The target is a bacterial MbtH-like domain-containing protein, from a family of small partners of nonribosomal peptide synthetases. The site of interest lies where a helix meets a set of strands and their neighboring loops.

Target sequence: MSDTSEETYLVVTSEEGRYSIWPEYKDIPWGWRAEGTKGTKQACLDHIEKVWTDMRPLSLQRHMDGESQQ

The binder is a 120-residue nanobody, numbered sequentially rather than by an antibody scheme, and it starts as: EVQLVESGGGLVQPGGSLTLSCAASGFTYRILYMAWYRQAPGKKRELVAGVGLRGGTEYMDSVKGRFTISRDNAKNSVYLQMNSLRAEDTAVYYCAARGRVTSYQFTPYWGQGTLVTVSS

Backbone model:
């Protein structure tokens, strides 16, 4: 039952590597872009924490990782 | 104010060892990921090793078996034990931390860098 947390949020990121959540119905502020994840407020916060604790490559890091091929 | 303070860099002979340390202060929320990056002259900055809040580690291929990353959550510190050093390990090493800074925002932080020179 999700009758109290139905507002949808986006995960957004900036070129400086900051992450935040943002209400889906509002235009994303200048300097930020959608990361591709959306859901409840808490689901978006949990996603950011999981991505950063799972050490997955972030879009910010792809230019810094080099391209040592598989 | 968030600060990352690195130490342990220096000049060392090939085959030698160094331990890098980085102490983080000023975080209000827990630090989710800590890592060491390095940048040699004329090269892109690259991830050397990282460690997550749950203790999972990752290493670039060329340092596996020679470098060990660890963290001490009580001290908000991360360490890089570097053994069997080679000339190609010469670089400025940067401490990095990623953490939640407000109820809604997550920000990466970088140290000033510490120079490691491996030279005979």
């Amino acid at each position: 039952m999700s009758d109290t947390s139905e507002e949808t949020y986006l995960v957004v990121t900036s070129e400086e590597g900051r992450y935040s959540i943002w209400p889906e119905y509002k235009d994303i502020p200048w300097g930020w872009r959608a990361e591709g994840t959306k859901g409840t407020k808490q689901a978006c916060l949990d996603h950011i924490e999981k991505v950063w604790t799972d050490m997955r490559p972030l879009s910010l890091q792809r230019h810094m990782d080099g391209e040592s091929q598989q | 104010e968030v600060q990352l303070v690195e130490s342990g860099g220096g000049l060392v002979q090939p085959g030698g060892s160094l331990t890098l340390s980085c102490a983080a202060s000023g975080f209000t929320y827990r630090i989710l990921y800590m890592a060491w990056y390095r940048q040699a002259p004329g090269k892109k900055r690259e991830l050397v090793a990282g460690v997550g809040l749950r203790g999972g580690t990752e290493y670039m291929d060329s340092v596996k078996g020679r470098f060990t990353i660890s963290r001490d959550n009580a001290k908000n510190s991360v360490y890089l034990q570097m053994n069997s050093l080679r000339a190609e390990d010469t670089a400025v090493y940067y401490c990095a931390a990623r953490g939640r800074v407000t109820s809604y925002q997550f920000t990466p932080y970088w140290g000033q860098g510490t120079l490691v020179t491996v030279s005979s």

Every verdict on binding comes from a computed assessment of a predicted structure, and nothing is measured. The starting design has no reliable placement on the target, so its contacts are unknown.

The first mutant, L32K with Y33E, puts charges in place of two hydrophobic CDR1 residues. Incorporating the pair is predicted to reduce affinity, and the start remains the best design so far. The mutant has no dependable pose either, so the loss of nonpolar surface is only a possible cause.

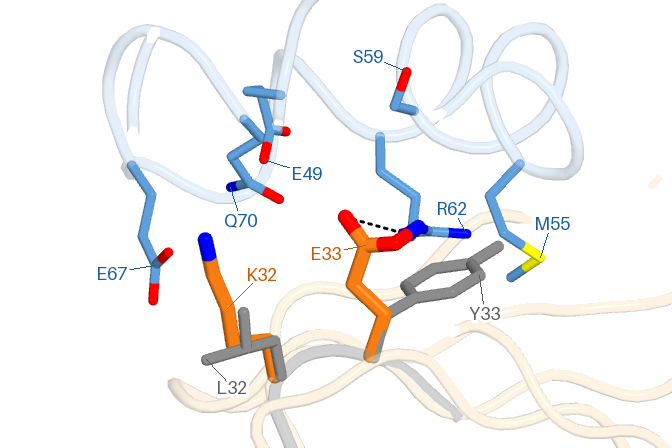
Y33E and L32K near target Glu49, Met55 and Arg62, with the old binder laid onto the new pose; old side chains are gray, new ones orange and target residues blue. The close-ups each come from a single predicted structure, whose polar contacts are dashed; a bond that most other predictions lack is treated as absent in the text.

V51F and S103W bring aromatic rings into CDR2 and CDR3, at positions with no known partners. The mutant is classed as roughly neutral for predicted affinity and is set aside. The added bulk does nothing evident to settle the binder's position.

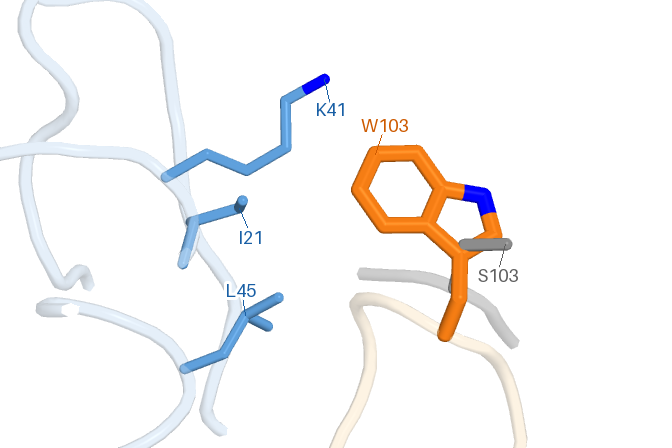
S103W with target Ile21, Lys41 and Leu45.

R30D reverses a charge in CDR1, while Y33W enlarges a nearby ring. Once both are in place, the binder is expected to hold the target about as before, and neither is kept. The pose is still uncertain, and the substitutions could be individually harmless or could offset each other.

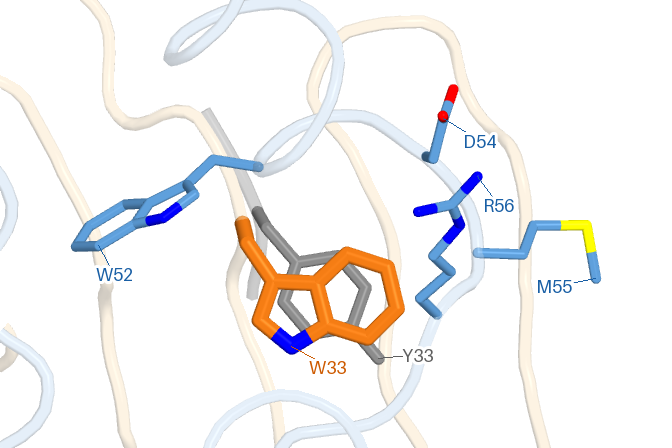
Y33W with target Trp52, Asp54, Met55 and Arg56.

R98F and R100V exchange two CDR3 arginines for hydrophobic residues. The computed effect is unfavorable for binding. Removing positive charge may be costly against a target that is acidic overall, though no trustworthy contacts confirm this.

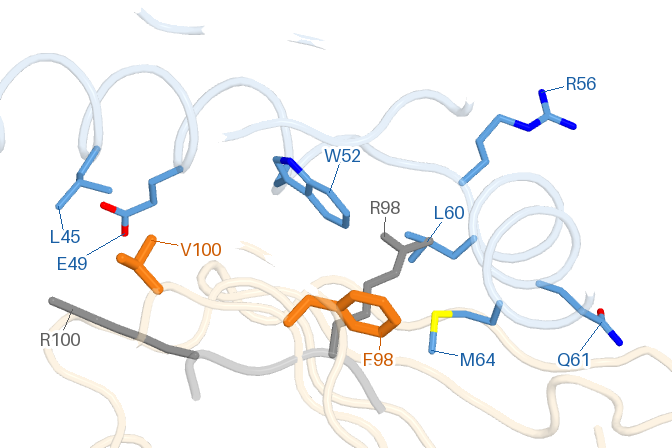
R98F and R100V with target Leu45, Glu49, Trp52 and Met64.

L32K appears again, now with the conservative V51I in CDR2. As for this pair, the binder ends up binding worse in the prediction. The lysine is shared with an earlier weakened mutant, which casts suspicion on it without isolating it.

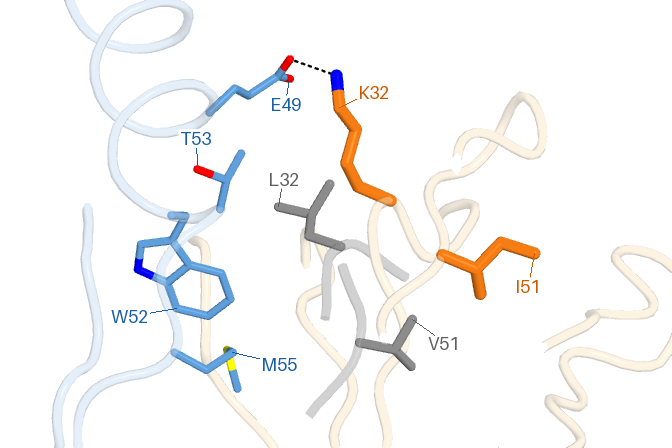
L32K and V51I with target Glu49, Trp52, Thr53 and Met55.

L32I moves the branch point of the CDR1 leucine, and G50I gives a CDR2 glycine a bulky side chain. This mutant is expected to bind less avidly than the best design so far. Either β-branched residue might crowd its surroundings, but the placement is too doubtful to tell.

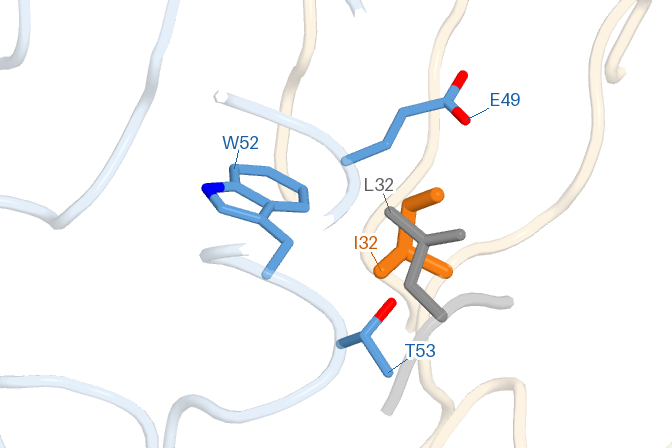
L32I with target Glu49, Trp52 and Thr53.

L32R places a long cation in CDR1, and Y104T removes a ring from CDR3. Incorporating them lowers the modelled affinity. Both give up hydrophobic surface, a plausible cost that cannot be traced to any particular contact.

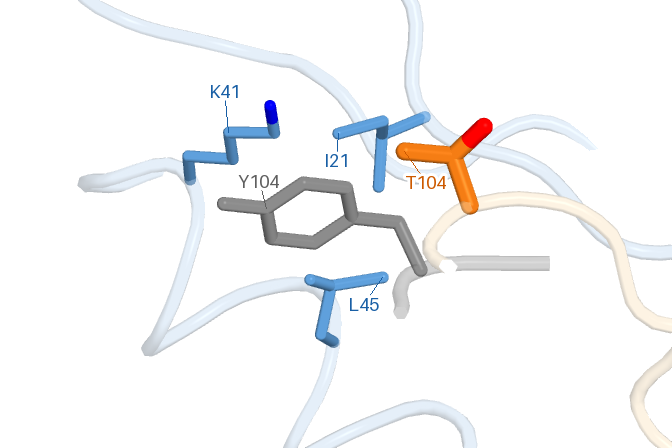
Y104T with target Ile21, Lys41 and Leu45, the old binder laid onto the new pose.

L32Y and Y33W enlarge adjacent CDR1 side chains. The prediction classes this mutant as affinity-reducing, again without a firm pose. Because Y33W is tolerated alongside R30D, the tyrosine at binder position 32 is the likelier cause.

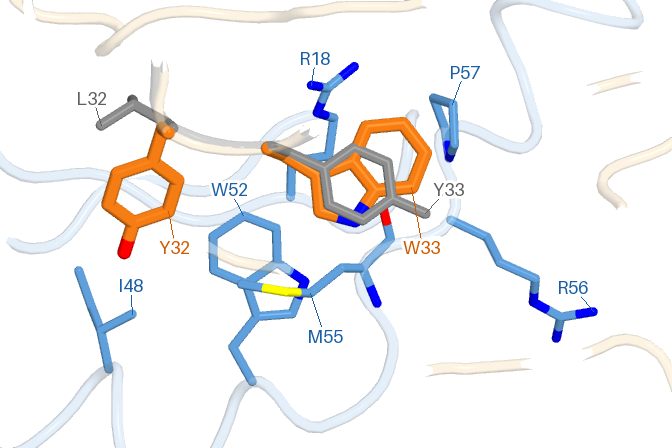
Y33W and L32Y with target Ile48, Trp52 and Met55, the old binder laid onto the new pose.

G52P stiffens the CDR2 backbone, and F106D turns a CDR3 phenyl ring into a carboxylate. Once these are introduced, the binder is predicted to hold the target more loosely. Backbone strain and the missing ring are both candidate explanations, and the uncertain structure cannot separate them.

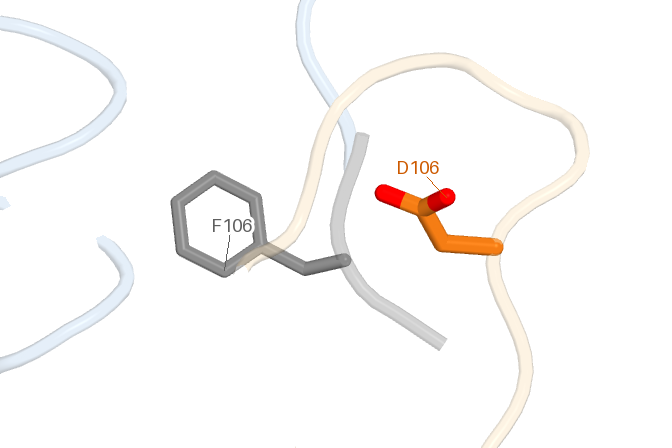
F106D, the old binder laid onto the new pose, with no target residue close enough to be drawn.

S103L and T107W replace two small hydroxyl-bearing residues of CDR3 with large hydrophobic ones. Their modelled effect on binding is unfavorable. No contacts can be assigned, but extra hydrophobic bulk does not appear to help in itself.

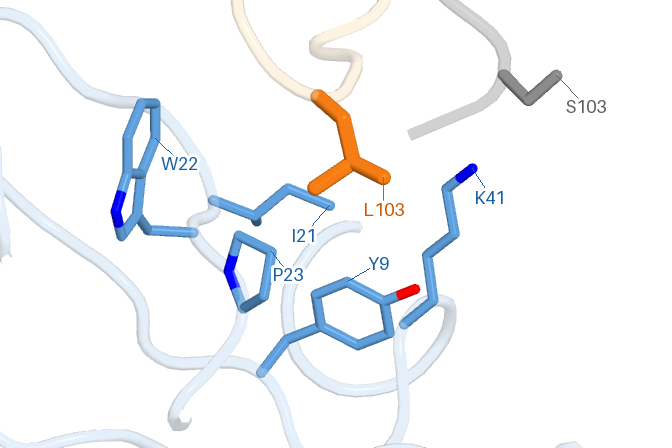
S103L with target Tyr9, Ile21, Trp22 and Pro23, the old binder laid onto the new pose.

Q105I and T107L make two polar CDR3 positions aliphatic. Here the binder ends up with weaker predicted binding and no settled pose, so the start is still the best design so far. This mutant and the previous one both enlarge binder residue 107, which may have little room.

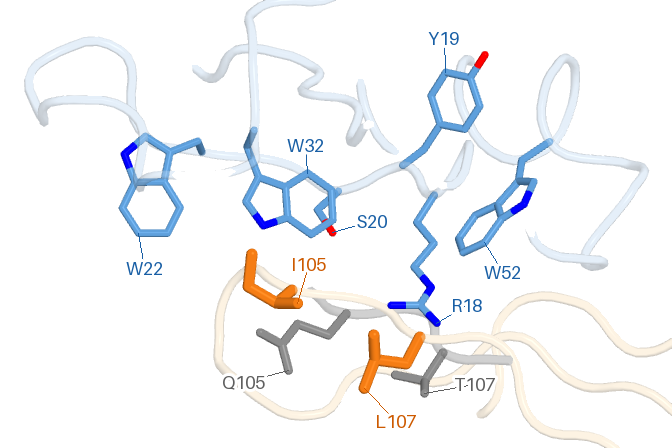
Q105I and T107L with target Arg18, Tyr19, Ser20 and Trp32.

T107S removes a methyl group and P108R replaces a proline with arginine, at CDR3 positions whose partners are likewise unknown. By prediction, this mutant should bind more avidly than the best design so far, and both substitutions are carried forward. The binder now takes a well-defined pose. Its Ser107 rests against target Arg18, while its Arg108 lies on target Met64 and hydrogen-bonds to that residue's backbone. The smaller serine may let the loop approach, or the arginine may anchor it, and the pair shares the credit.

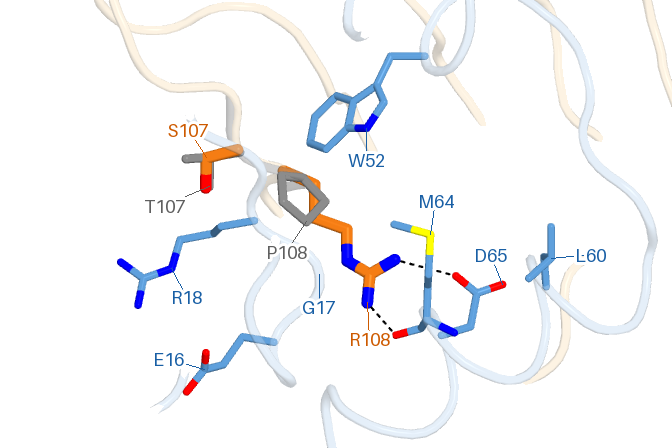
P108R and T107S with target Arg18, Trp52, Leu60 and Met64.

T57Y and R98I are made on this new background. Binder Thr57 only grazes target Met55, whereas binder Arg98 lies against target Trp52 and hydrogen-bonds to its backbone. Incorporating the pair is predicted to reduce affinity sharply, and the defined pose is lost. An isoleucine side chain cannot donate that hydrogen bond, which is a likely reason, although the larger tyrosine may also interfere.

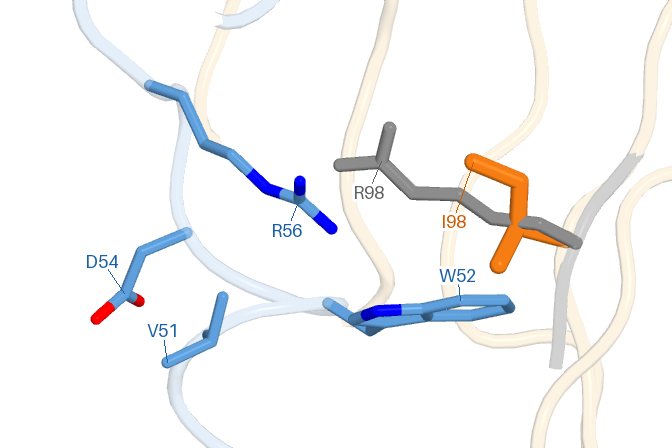
R98I with target Val51, Trp52, Asp54 and Arg56, the mutant laid onto the earlier design's pose.

L32I and T57I alter binder Leu32, which nestles against target Glu49 and Trp52, and the same lightly engaged Thr57. The mutant is classed as strongly affinity-reducing in the calculation, and it too cannot be placed reliably. Both mutants containing L32I lose ground, suggesting that leucine's shape matters as well as its hydrophobicity. Yet both substitutions of Thr57 accompany large losses, so that position may matter more than its slight contact implies.

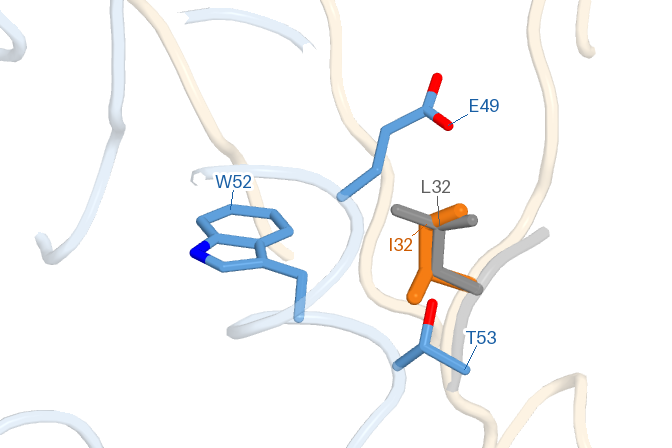
L32I with target Glu49, Trp52 and Thr53, the mutant laid onto the earlier design's pose.

G52N and R108Y change binder Gly52, which just brushes target Thr53, and binder Arg108, the partner of target Met64. Once they are made, the binder is predicted to grip the target more tightly, and both are kept. The pose shifts. Binder Asn52 now sits against Thr53, and Tyr108 hydrogen-bonds to the backbone of target Glu16 while contacting Glu16, Arg18 and Leu60. Elsewhere, binder Tyr37 takes up contact with Met64, and binder Ser107 gains a hydrogen bond to Arg18. The benefit probably reflects this broader fit.

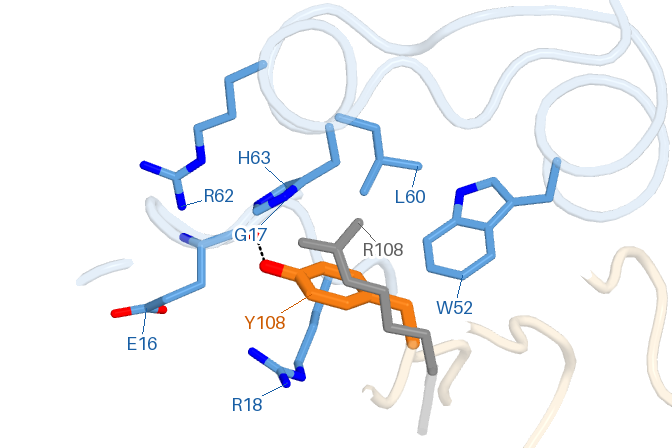
R108Y with target Glu16, Arg18, Leu60 and His63.

L53I and Q105L act on binder Leu53, which has no consistent partner, and Gln105, which skims target Tyr19, Ser20 and Trp32. The computed effect is favorable for binding, and the mutant becomes the best design so far. Ile53 just reaches target Thr53, and Leu105 keeps the same light contacts as the glutamine. Binder Arg100 gains a salt bridge to target Glu49, while binder Tyr104 loses a main-chain hydrogen bond to target Ile21. The substituted residues' own contacts explain little, so the gain may be indirect.

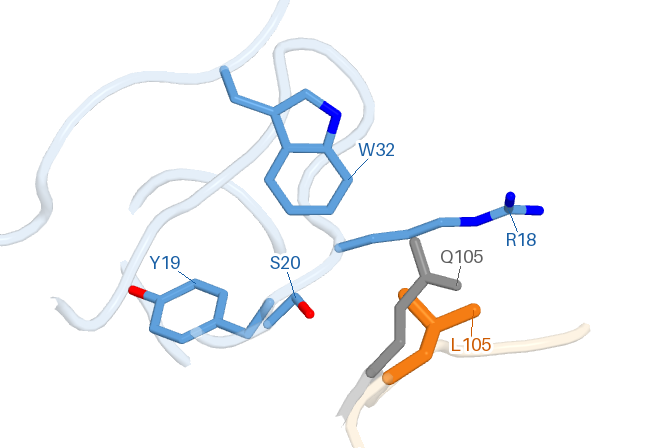
Q105L with target Arg18, Tyr19, Ser20 and Trp32.

G99A and Y108P both fall in CDR3. Binder Gly99 lightly touches target Trp52, and Tyr108 by now hydrogen-bonds to target His63 and the Glu16 backbone while lying against Leu60, His63 and Met64. With this pair, the binder ends up binding better in the prediction, and both are retained. Ala99 still only brushes Trp52, but the restored Pro108 fits against target Gly17, Arg18 and Trp52. Binder Arg100 and Phe106 lose contact with target Leu45, as does binder Trp110 with Met64. Alanine and proline both restrict the backbone, so a better preorganized loop may outweigh these losses.

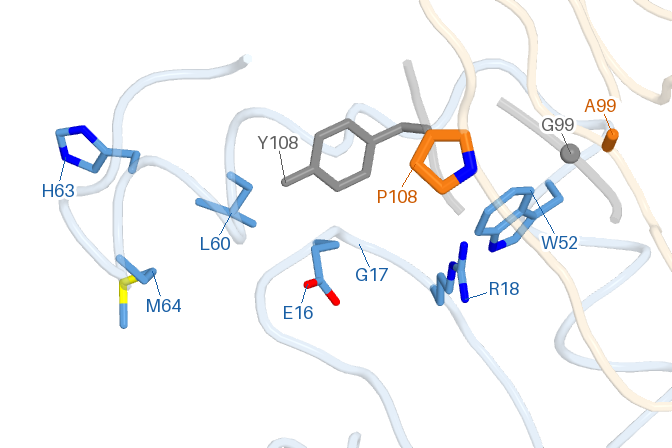
Y108P and G99A with target Glu16, Gly17, Arg18, Trp52 and His63.

This mutant is the best design overall, with a confidently modelled interface and far better predicted binding than the start. It carries G52N, L53I, G99A, Q105L and T107S, with position 108 back at its original proline.

Final sequence: EVQLVESGGGLVQPGGSLTLSCAASGFTYRILYMAWYRQAPGKKRELVAGVNIRGGTEYMDSVKGRFTISRDNAKNSVYLQMNSLRAEDTAVYYCAARARVTSYLFSPYWGQGTLVTVSS

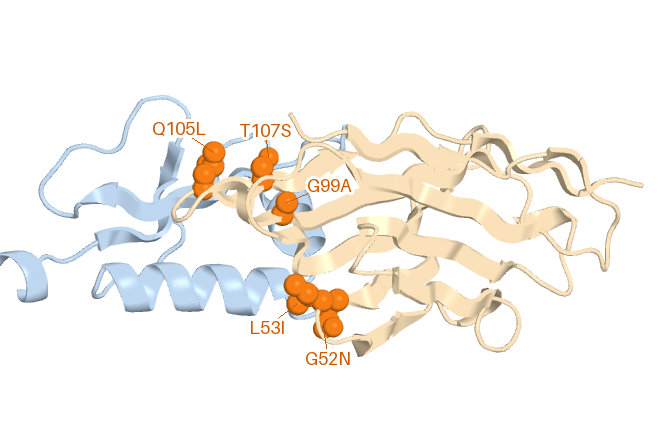
The whole final complex, with the target pale blue, the binder pale orange and the side chains that differ from the start as orange spheres.

The predictions favor a binder that surrounds target Trp52, here with Leu32, Arg98, Phe106 and Pro108. The aromatic Phe106 also contacts target Tyr19, Ile48 and Glu49 and pairs its backbone with that of Tyr19, bridging strand and helix. Along that strand, the backbone of binder Tyr104 hydrogen-bonds to target Ser20, while an aliphatic Leu105, a small Ser107 and Pro108 gather around target Arg18. Binder position 108 seems to depend on context, since arginine, tyrosine and proline each appear in an improved mutant.

Around this core, the favored design uses complementary charges and hydrogen-bond donors. Binder Arg30 and Arg100 form salt bridges with target Glu49, although Arg30 appears replaceable in the starting design. Binder Arg98 and Asn52 bond to the target backbone at Asp54 and Thr53, respectively, and binder Tyr33, Asn52 and Glu58 cover target Met55.

Because every substitution is tested in a pair, the cautions are inferences. The predictions disfavor replacing binder Leu32, Thr57 or Arg98, putting a charge in place of Phe106, or adding bulk at position 107. They favor a compact, fairly rigid CDR3 lying along the target strand, with arginines reaching toward the helix.